# A helical minibinder against a diatom polyketide cyclase/dehydrase

The target was a polyketide cyclase/dehydrase from Bacillariophyta, the diatoms, and the sequence used may be one domain of the protein. Its site was a largely hydrophobic surface formed by a helix and neighboring loops and strands.

Target sequence: MAPCEVSATVRATPATIWSSCFEPMKWESWDPDLRELKDVSGPCDSGTTCTFAMNNGQDIPAELIDVRKNECLTFRGKAFFGTVKFEGNVLYRKIPNEEAISRIDYTFRLHGMLGGAVNLFQRDEVVHGTQGGLDNMVRLSEEAQRLN

Starting 83-residue minibinder: SELKDSARGIQALIDAIDSKMGDSFSEEQRERWDELSSEAESLIREIESAPESEQEALFEEAVERFMEIMALVAEVKADIAAQ

This is the structural model for those sequences.
Amino acid sequence: MAPCEVSATVRATPATIWSSCFEPMKWESWDPDLRELKDVSGPCDSGTTCTFAMNNGQDIPAELIDVRKNECLTFRGKAFFGTVKFEGNVLYRKIPNEEAISRIDYTFRLHGMLGGAVNLFQRDEVVHGTQGGLDNMVRLSEEAQRLN
Amino acid sequence: SELKDSARGIQALIDAIDSKMGDSFSEEQRERWDELSSEAESLIREIESAPESEQEALFEEAVERFMEIMALVAEVKADIAAQ
């Protein structure tokens, strides 16, 4: 299954990216498909669970798998009544020898019984959501960095 | 509801497959497509008016029909690659 992979350079530190995008867990600020996060079980950390309340009305249970503050996070969930599984991974790291400049790599992949169909036949929607999410992370992070 | 929204998602996938691959079906594949898609779409419509207790079983049947559609899609893709 071909993932959606997007990346950008951002004029912000990893700490600013973390605090503007990921903790507190108000991810609707950057994910264009998300209306809100509900039922958040704890801080932005490995093992935290939540519900993605999507703009299309679906409530999708999700969990955080691998969270390393100022470095990466991975989330996964099951949509379409369990027939689609998704995984998102954000890697963000300082560019060496640059003051307050980082790189964000955002990967989003689909699998499960219907995941391949979504990735093949609704690819434009997947790409738009993934790229839009990255663009928002960049914008929020750079805005927050300027206020610091 | 989540189940009804998921069923509408399957309908959207059926429509997308027909739009993007419909011209690639052989006459036999088009006949199988018509049968499978009609069955899946009928189940999806039935979910909209069915009692809540029946909706999950109808959804599971629609998923089964859709998995048969994806087997057909794989066959068509293999035929295209063999040209």

Binder helices 1 and 3 faced the site. They met the target's loop residues Phe80, Phe81 and Met113, its strand residues Gln58 and Thr83, and a helical stretch from Leu114 to Gln122. All structures and changes in binding described here were predicted, and none was measured.

## The target helix and the binder's surface

The first mutant carried K20M. Binder Lys20, in helix 1, had rested against target Phe121 and donated a hydrogen bond to its backbone. The mutant scored below the starting design, which remained the running best. It had no reliable pose, but methionine cannot donate that hydrogen bond, a plausible cause of the drop.

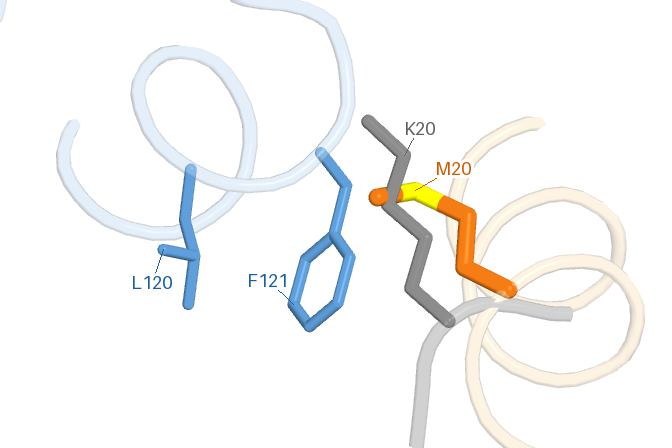
K20M beside target Leu120 and Phe121, with the old side chain in gray, the new one in orange and target residues in blue. Each close-up shows one of several predicted models, with close polar atoms joined by dashes; the discussion ignores those that don't recur across predictions.

L13F changed a helix 1 leucine that lay against target Ala117, Val118 and Gln122. Predicted affinity fell, and the binder could not be placed with confidence. Phenylalanine is also hydrophobic, so the difficulty probably lay in its larger, flatter shape.

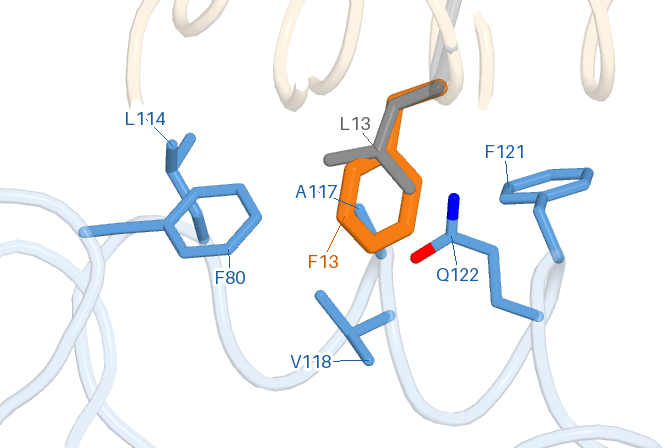
L13F laid onto the earlier pose, among target residues including Ala117, Val118 and Gln122.

In helix 3, E61Q removed the charge from a glutamate that had no steady contact with the target. The mutant ranked about level with the running best and was not kept. Glutamine made no steady contact either, suggesting that this charge mattered little to the interface.

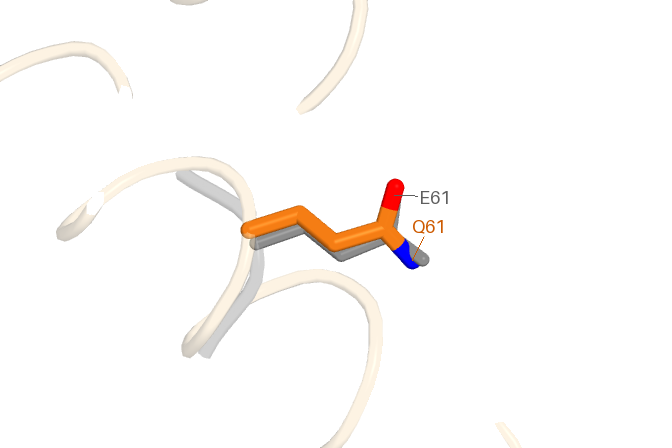
E61Q, with no target residue close enough to be drawn.

## The aromatic loop and the Gln58 strand

E56M replaced a helix 3 glutamate that leaned on target Phe81. The calculation disfavored it and gave no dependable pose. Methionine often suits an aromatic neighbor, so the contacts did not explain this result.

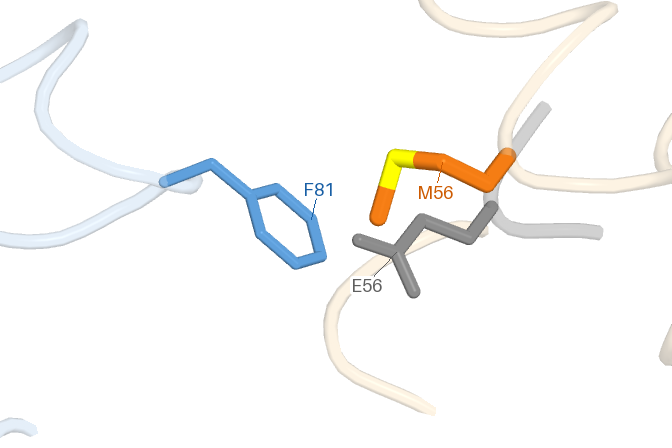
E56M beside target Phe81.

Binder Gly9, in helix 1, only grazed target Phe80, and G9I gave it a branched side chain. This mutant came out behind in the prediction. Its placement was uncertain, though there may have been too little room for isoleucine between the binder helix and the target.

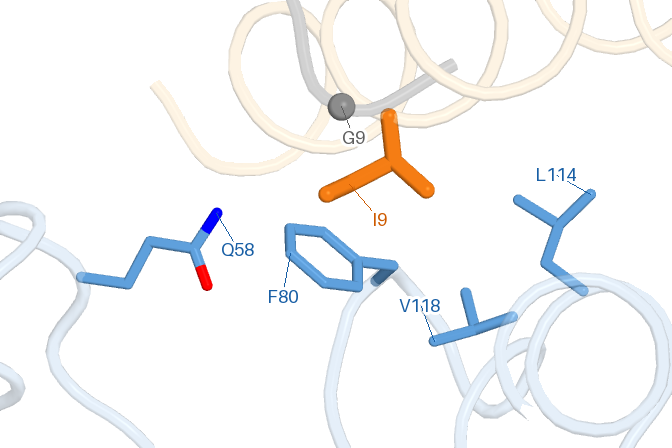
G9I with target Gln58, Phe80, Leu114 and Val118.

D5E lengthened an acidic side chain early in helix 1 that touched target Gln58. Predicted affinity was essentially unchanged, and aspartate stayed. The glutamate reached target Gly57 as well as Gln58, but extra reach with the same charge apparently offered no net benefit.

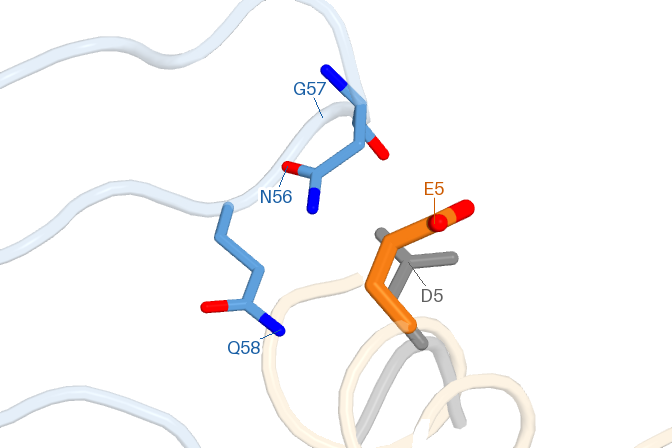
D5E near target Asn56, Gly57 and Gln58.

## The helix face from Ala117 to Gln122

I17Y put an aromatic ring where binder Ile17, in helix 1, had met target Phe121. It ranked worse than the running best, with no trustworthy arrangement of the complex. Aromatic rings can pair well, but tyrosine may have been too long or too polar for the space isoleucine filled.

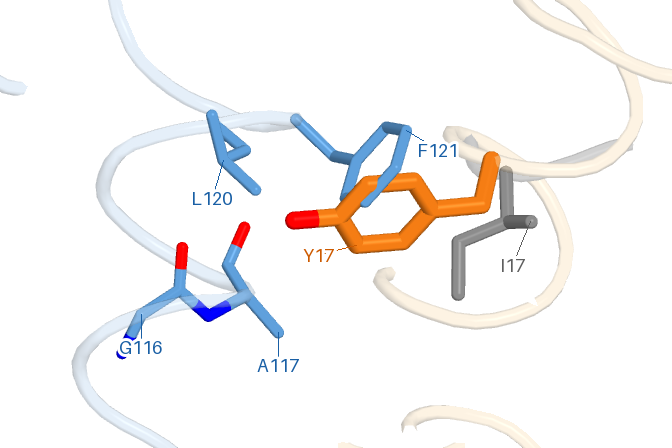
I17Y laid onto the earlier pose, with target Gly116, Ala117, Leu120 and Phe121.

L13R introduced a positive charge in place of the leucine touching target Ala117, Val118 and Gln122. The mutant scored below the running best. No pose was well supported, and a long, charged side chain would likely be costly to bury against this mostly nonpolar patch.

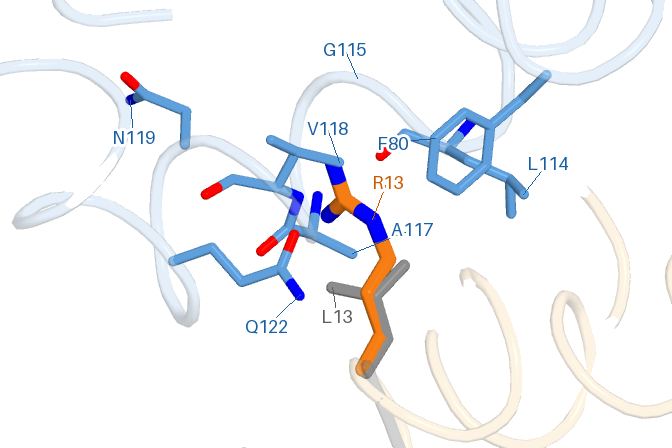
L13R laid onto the earlier pose, with target residues including Leu114, Ala117, Val118 and Gln122.

L13Q offered the same patch a neutral side chain nearer to leucine in size. Predicted affinity fell, and the binding geometry was unresolved. Together with the phenylalanine and arginine mutants, this suggested that the position needed both a suitable shape and a nonpolar surface.

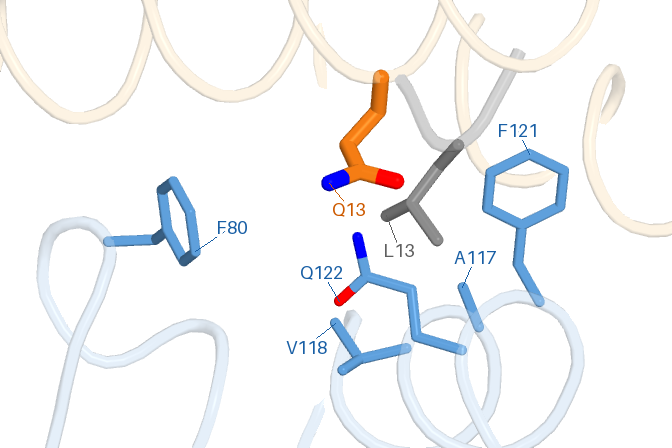
L13Q with target Phe80, Ala117, Val118, Phe121 and Gln122.

K20F exchanged the lysine that touched and hydrogen-bonded to target Phe121 for a phenylalanine. The calculation disfavored the mutant and did not settle on a pose. As with methionine, added hydrophobic surface seemed a poor substitute for lysine's amino group.

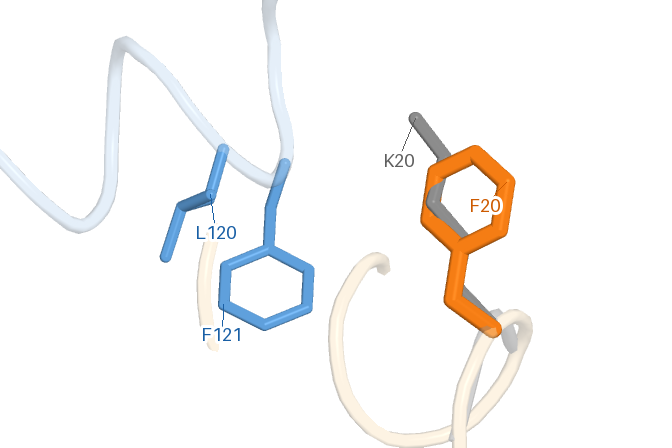
K20F laid onto the earlier pose, beside target Leu120 and Phe121.

## The start of binder helix 1

D5V placed a small, branched hydrophobic residue where binder Asp5 had touched target Gln58. The mutant came out ahead in the prediction and became the running best. Valine kept the contact with Gln58. Since glutamate had made little difference, the gain probably came from setting a nonpolar group there in place of a carboxylate, which is costly to strip of water.

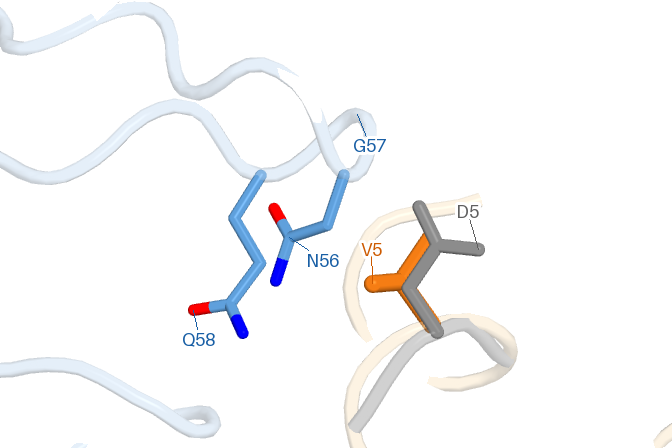
D5V near target Asn56, Gly57 and Gln58.

On that background, L3G removed the side chain of binder Leu3, which had rested on target Phe81. Predicted affinity rose, and the running best now carried D5V and L3G. Glycine hardly reached Phe81, but the surrounding contacts shifted. The hydrogen bond to the Phe81 backbone passed from binder Ser6 to binder Glu2, Ser6 settled against Phe81, and binder Phe59 gained contact with target Phe80. Glycine usually destabilizes a helix, but here the freed space may have let the binder seat better on the loop.

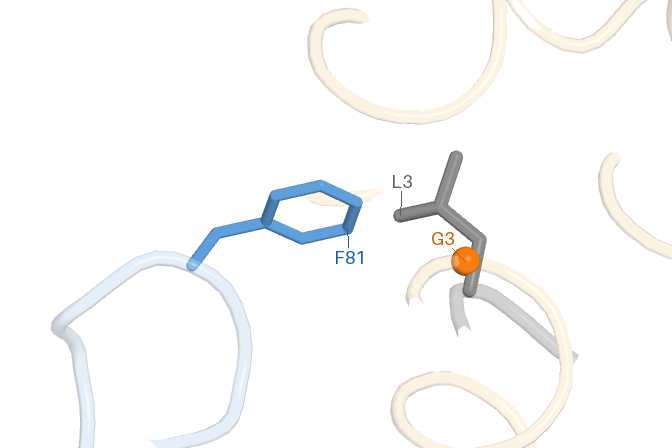
L3G beside target Phe81.

S6F enlarged the serine that now lay against target Phe80 and Phe81. It scored far below the running best. The new ring touched target Phe80 and Leu114, and binder Val5 also reached Phe80. However, binder Glu2 lost both its hydrogen bond and its packing with Phe81, and binder Val63 parted from target Leu114. The ring probably made its own contacts at the expense of the fit around it.

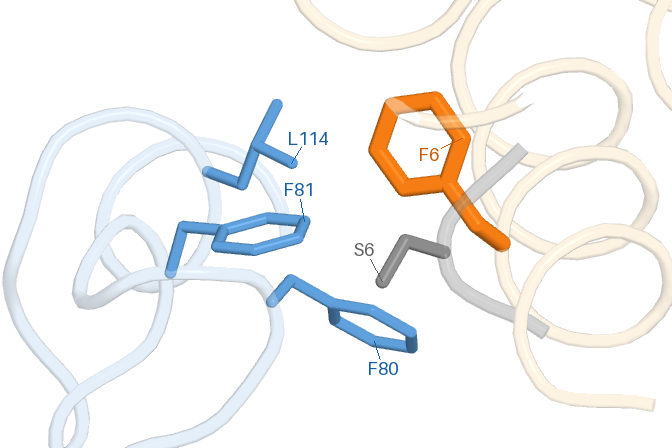
S6F with target Phe80, Phe81 and Leu114.

## Around target Phe121 and Gln122

K20R kept the positive charge of the lysine that lay along target Phe121 and bonded to its backbone. Predicted affinity fell sharply. Arginine still touched Phe121, but its hydrogen bond went to the backbone of target Leu120. Charge alone therefore seemed insufficient, and lysine's particular reach to the Phe121 backbone was likely what counted.

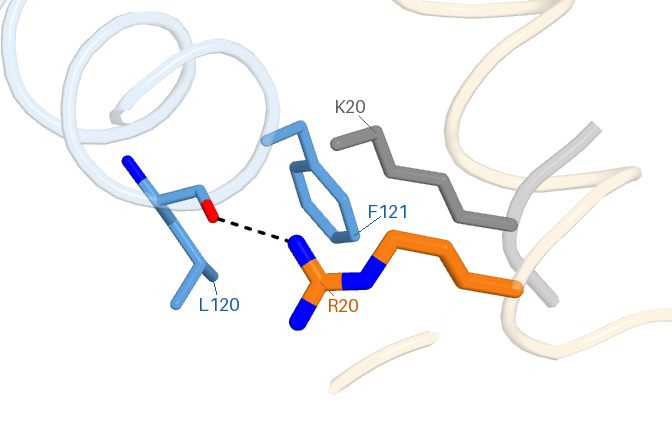
K20R beside target Leu120 and Phe121.

K20F was tried again, now with Gly3 and Val5 in the binder, replacing the same lysine at target Phe121. It ranked far worse than the running best and could not be docked reliably. The result fitted the pattern at this position, where no replacement was seen to preserve lysine's hydrogen bond.

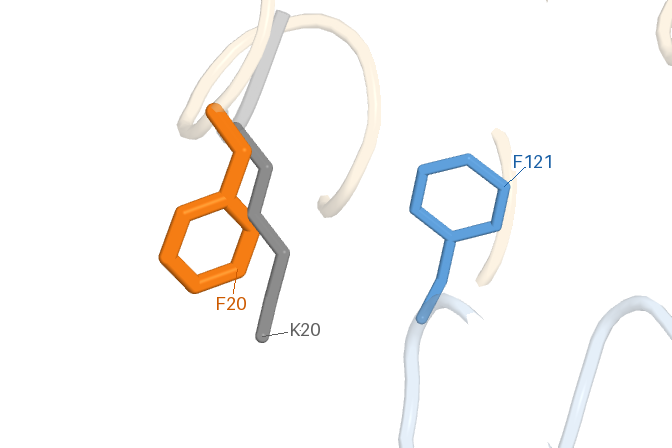
K20F laid onto the earlier pose, next to target Phe121.

L13D put a short acidic side chain where leucine had contacted target Ala117, Val118 and Gln122. The calculation strongly disfavored it, leaving its position on the target in doubt. Aspartate would presumably both give up hydrophobic contact and bring a charge onto a nonpolar surface.

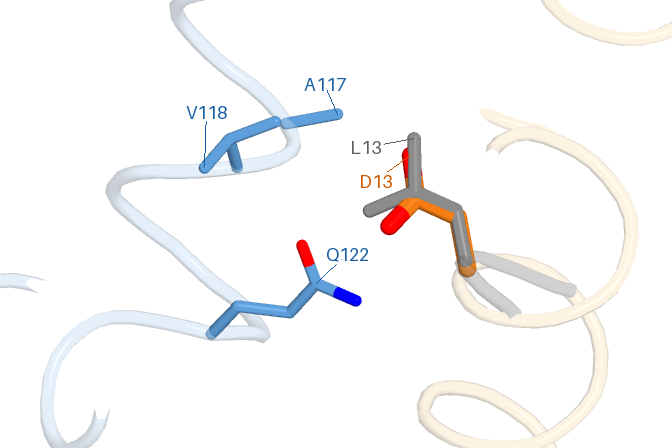
L13D laid onto the earlier pose, with target Ala117, Val118 and Gln122.

With I17Q, a polar amide took the place of the isoleucine against target Phe121. The mutant came out far behind in the prediction. Glutamine only brushed target Gln122, binder Lys20 and Met21 lost their packing against Phe121, and binder Leu13 lost target Ala117. Elsewhere, binder Gln55 gained contact with target Phe81. Taken with the tyrosine mutant, this suggested that a compact hydrophobic residue at position 17 helped hold its neighbors on the target helix.

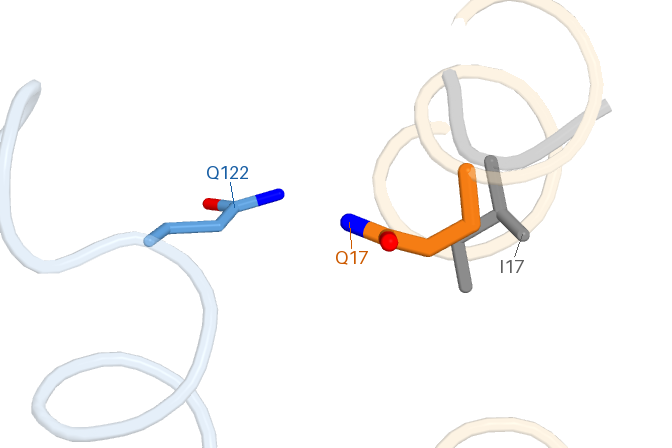
I17Q near target Gln122, with the old binder laid onto the new pose.

L13G removed the side chain that met target Ala117, Val118 and Gln122. This mutant scored far below the running best and yielded no credible pose. Because glycine added neither bulk nor charge, the likely costs were an unfilled space and a less stable binder helix.

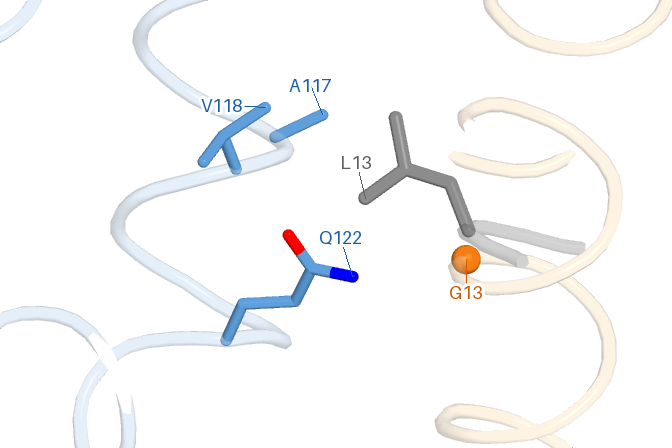
L13G with target Ala117, Val118 and Gln122.

## Binder helix 3 and the Thr83 strand

E60M replaced a helix 3 glutamate that had no lasting contact with the target. The mutant ranked better and became the running best. Methionine lay against target Thr83, so its flexible, nonpolar side chain probably extended the interface onto a surface that glutamate had left unused.

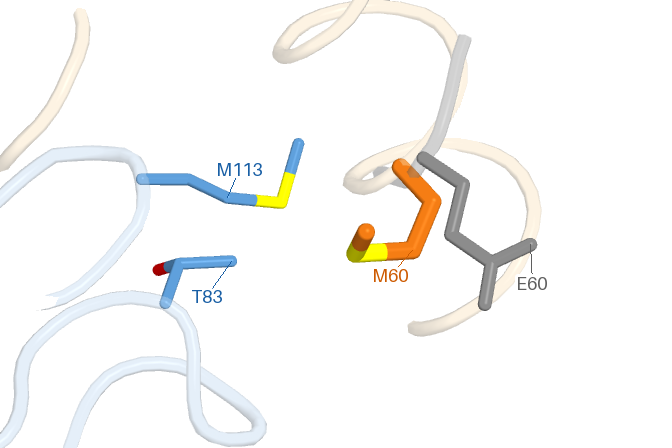
E60M with target Thr83 and Met113.

## The whole interface

The best design overall combined L3G, D5V and E60M. It ranked far better than the starting design, and its interface was predicted with confidence.

Final sequence: SEGKVSARGIQALIDAIDSKMGDSFSEEQRERWDELSSEAESLIREIESAPESEQEALFMEAVERFMEIMALVAEVKADIAAQ

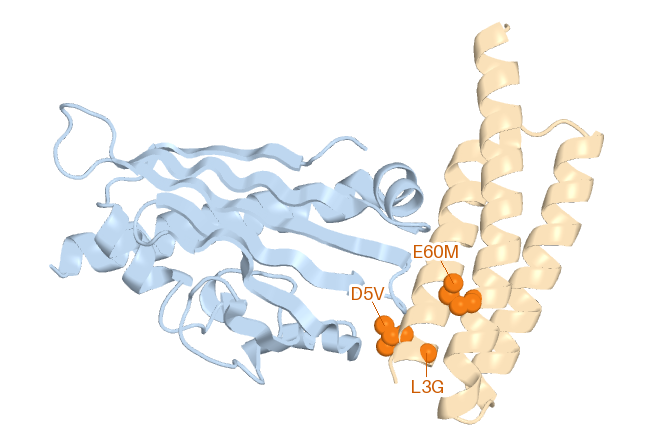
The final complex, with the target in pale blue, the binder in pale orange and the side chains that differ from the start as orange spheres.

Along the target helix, the predictions favored medium-sized aliphatic side chains, with binder Leu13 against target Ala117, Val118 and Gln122, and binder Ile17 against target Phe121. They also favored lysine at position 20, hydrogen-bonded to the Phe121 backbone, even over arginine. Binder Met21, Val63, Phe66, Met67, Met70 and Val73 completed the hydrophobic face from target Met113 to Phe121, although none of these was varied.

At the aromatic loop, the predictions favored small residues at binder positions 3, 6 and 9, with binder Glu2 bonded to the target Phe81 backbone and binder Glu56 and Phe59 lying against that residue. Beside the strands, they favored nonpolar over acidic side chains, with binder Val5 at target Gln58 and binder Met60 at target Thr83.

By the same predictions, the things to avoid were bulk near target Phe80 and Phe81, aromatic or polar residues at binder positions 13 and 17, an empty position 13, and the loss of Lys20. Added hydrophobicity was favored only in particular places: exchanging glutamate for methionine raised predicted affinity at position 60 and lowered it one helical turn away, at position 56.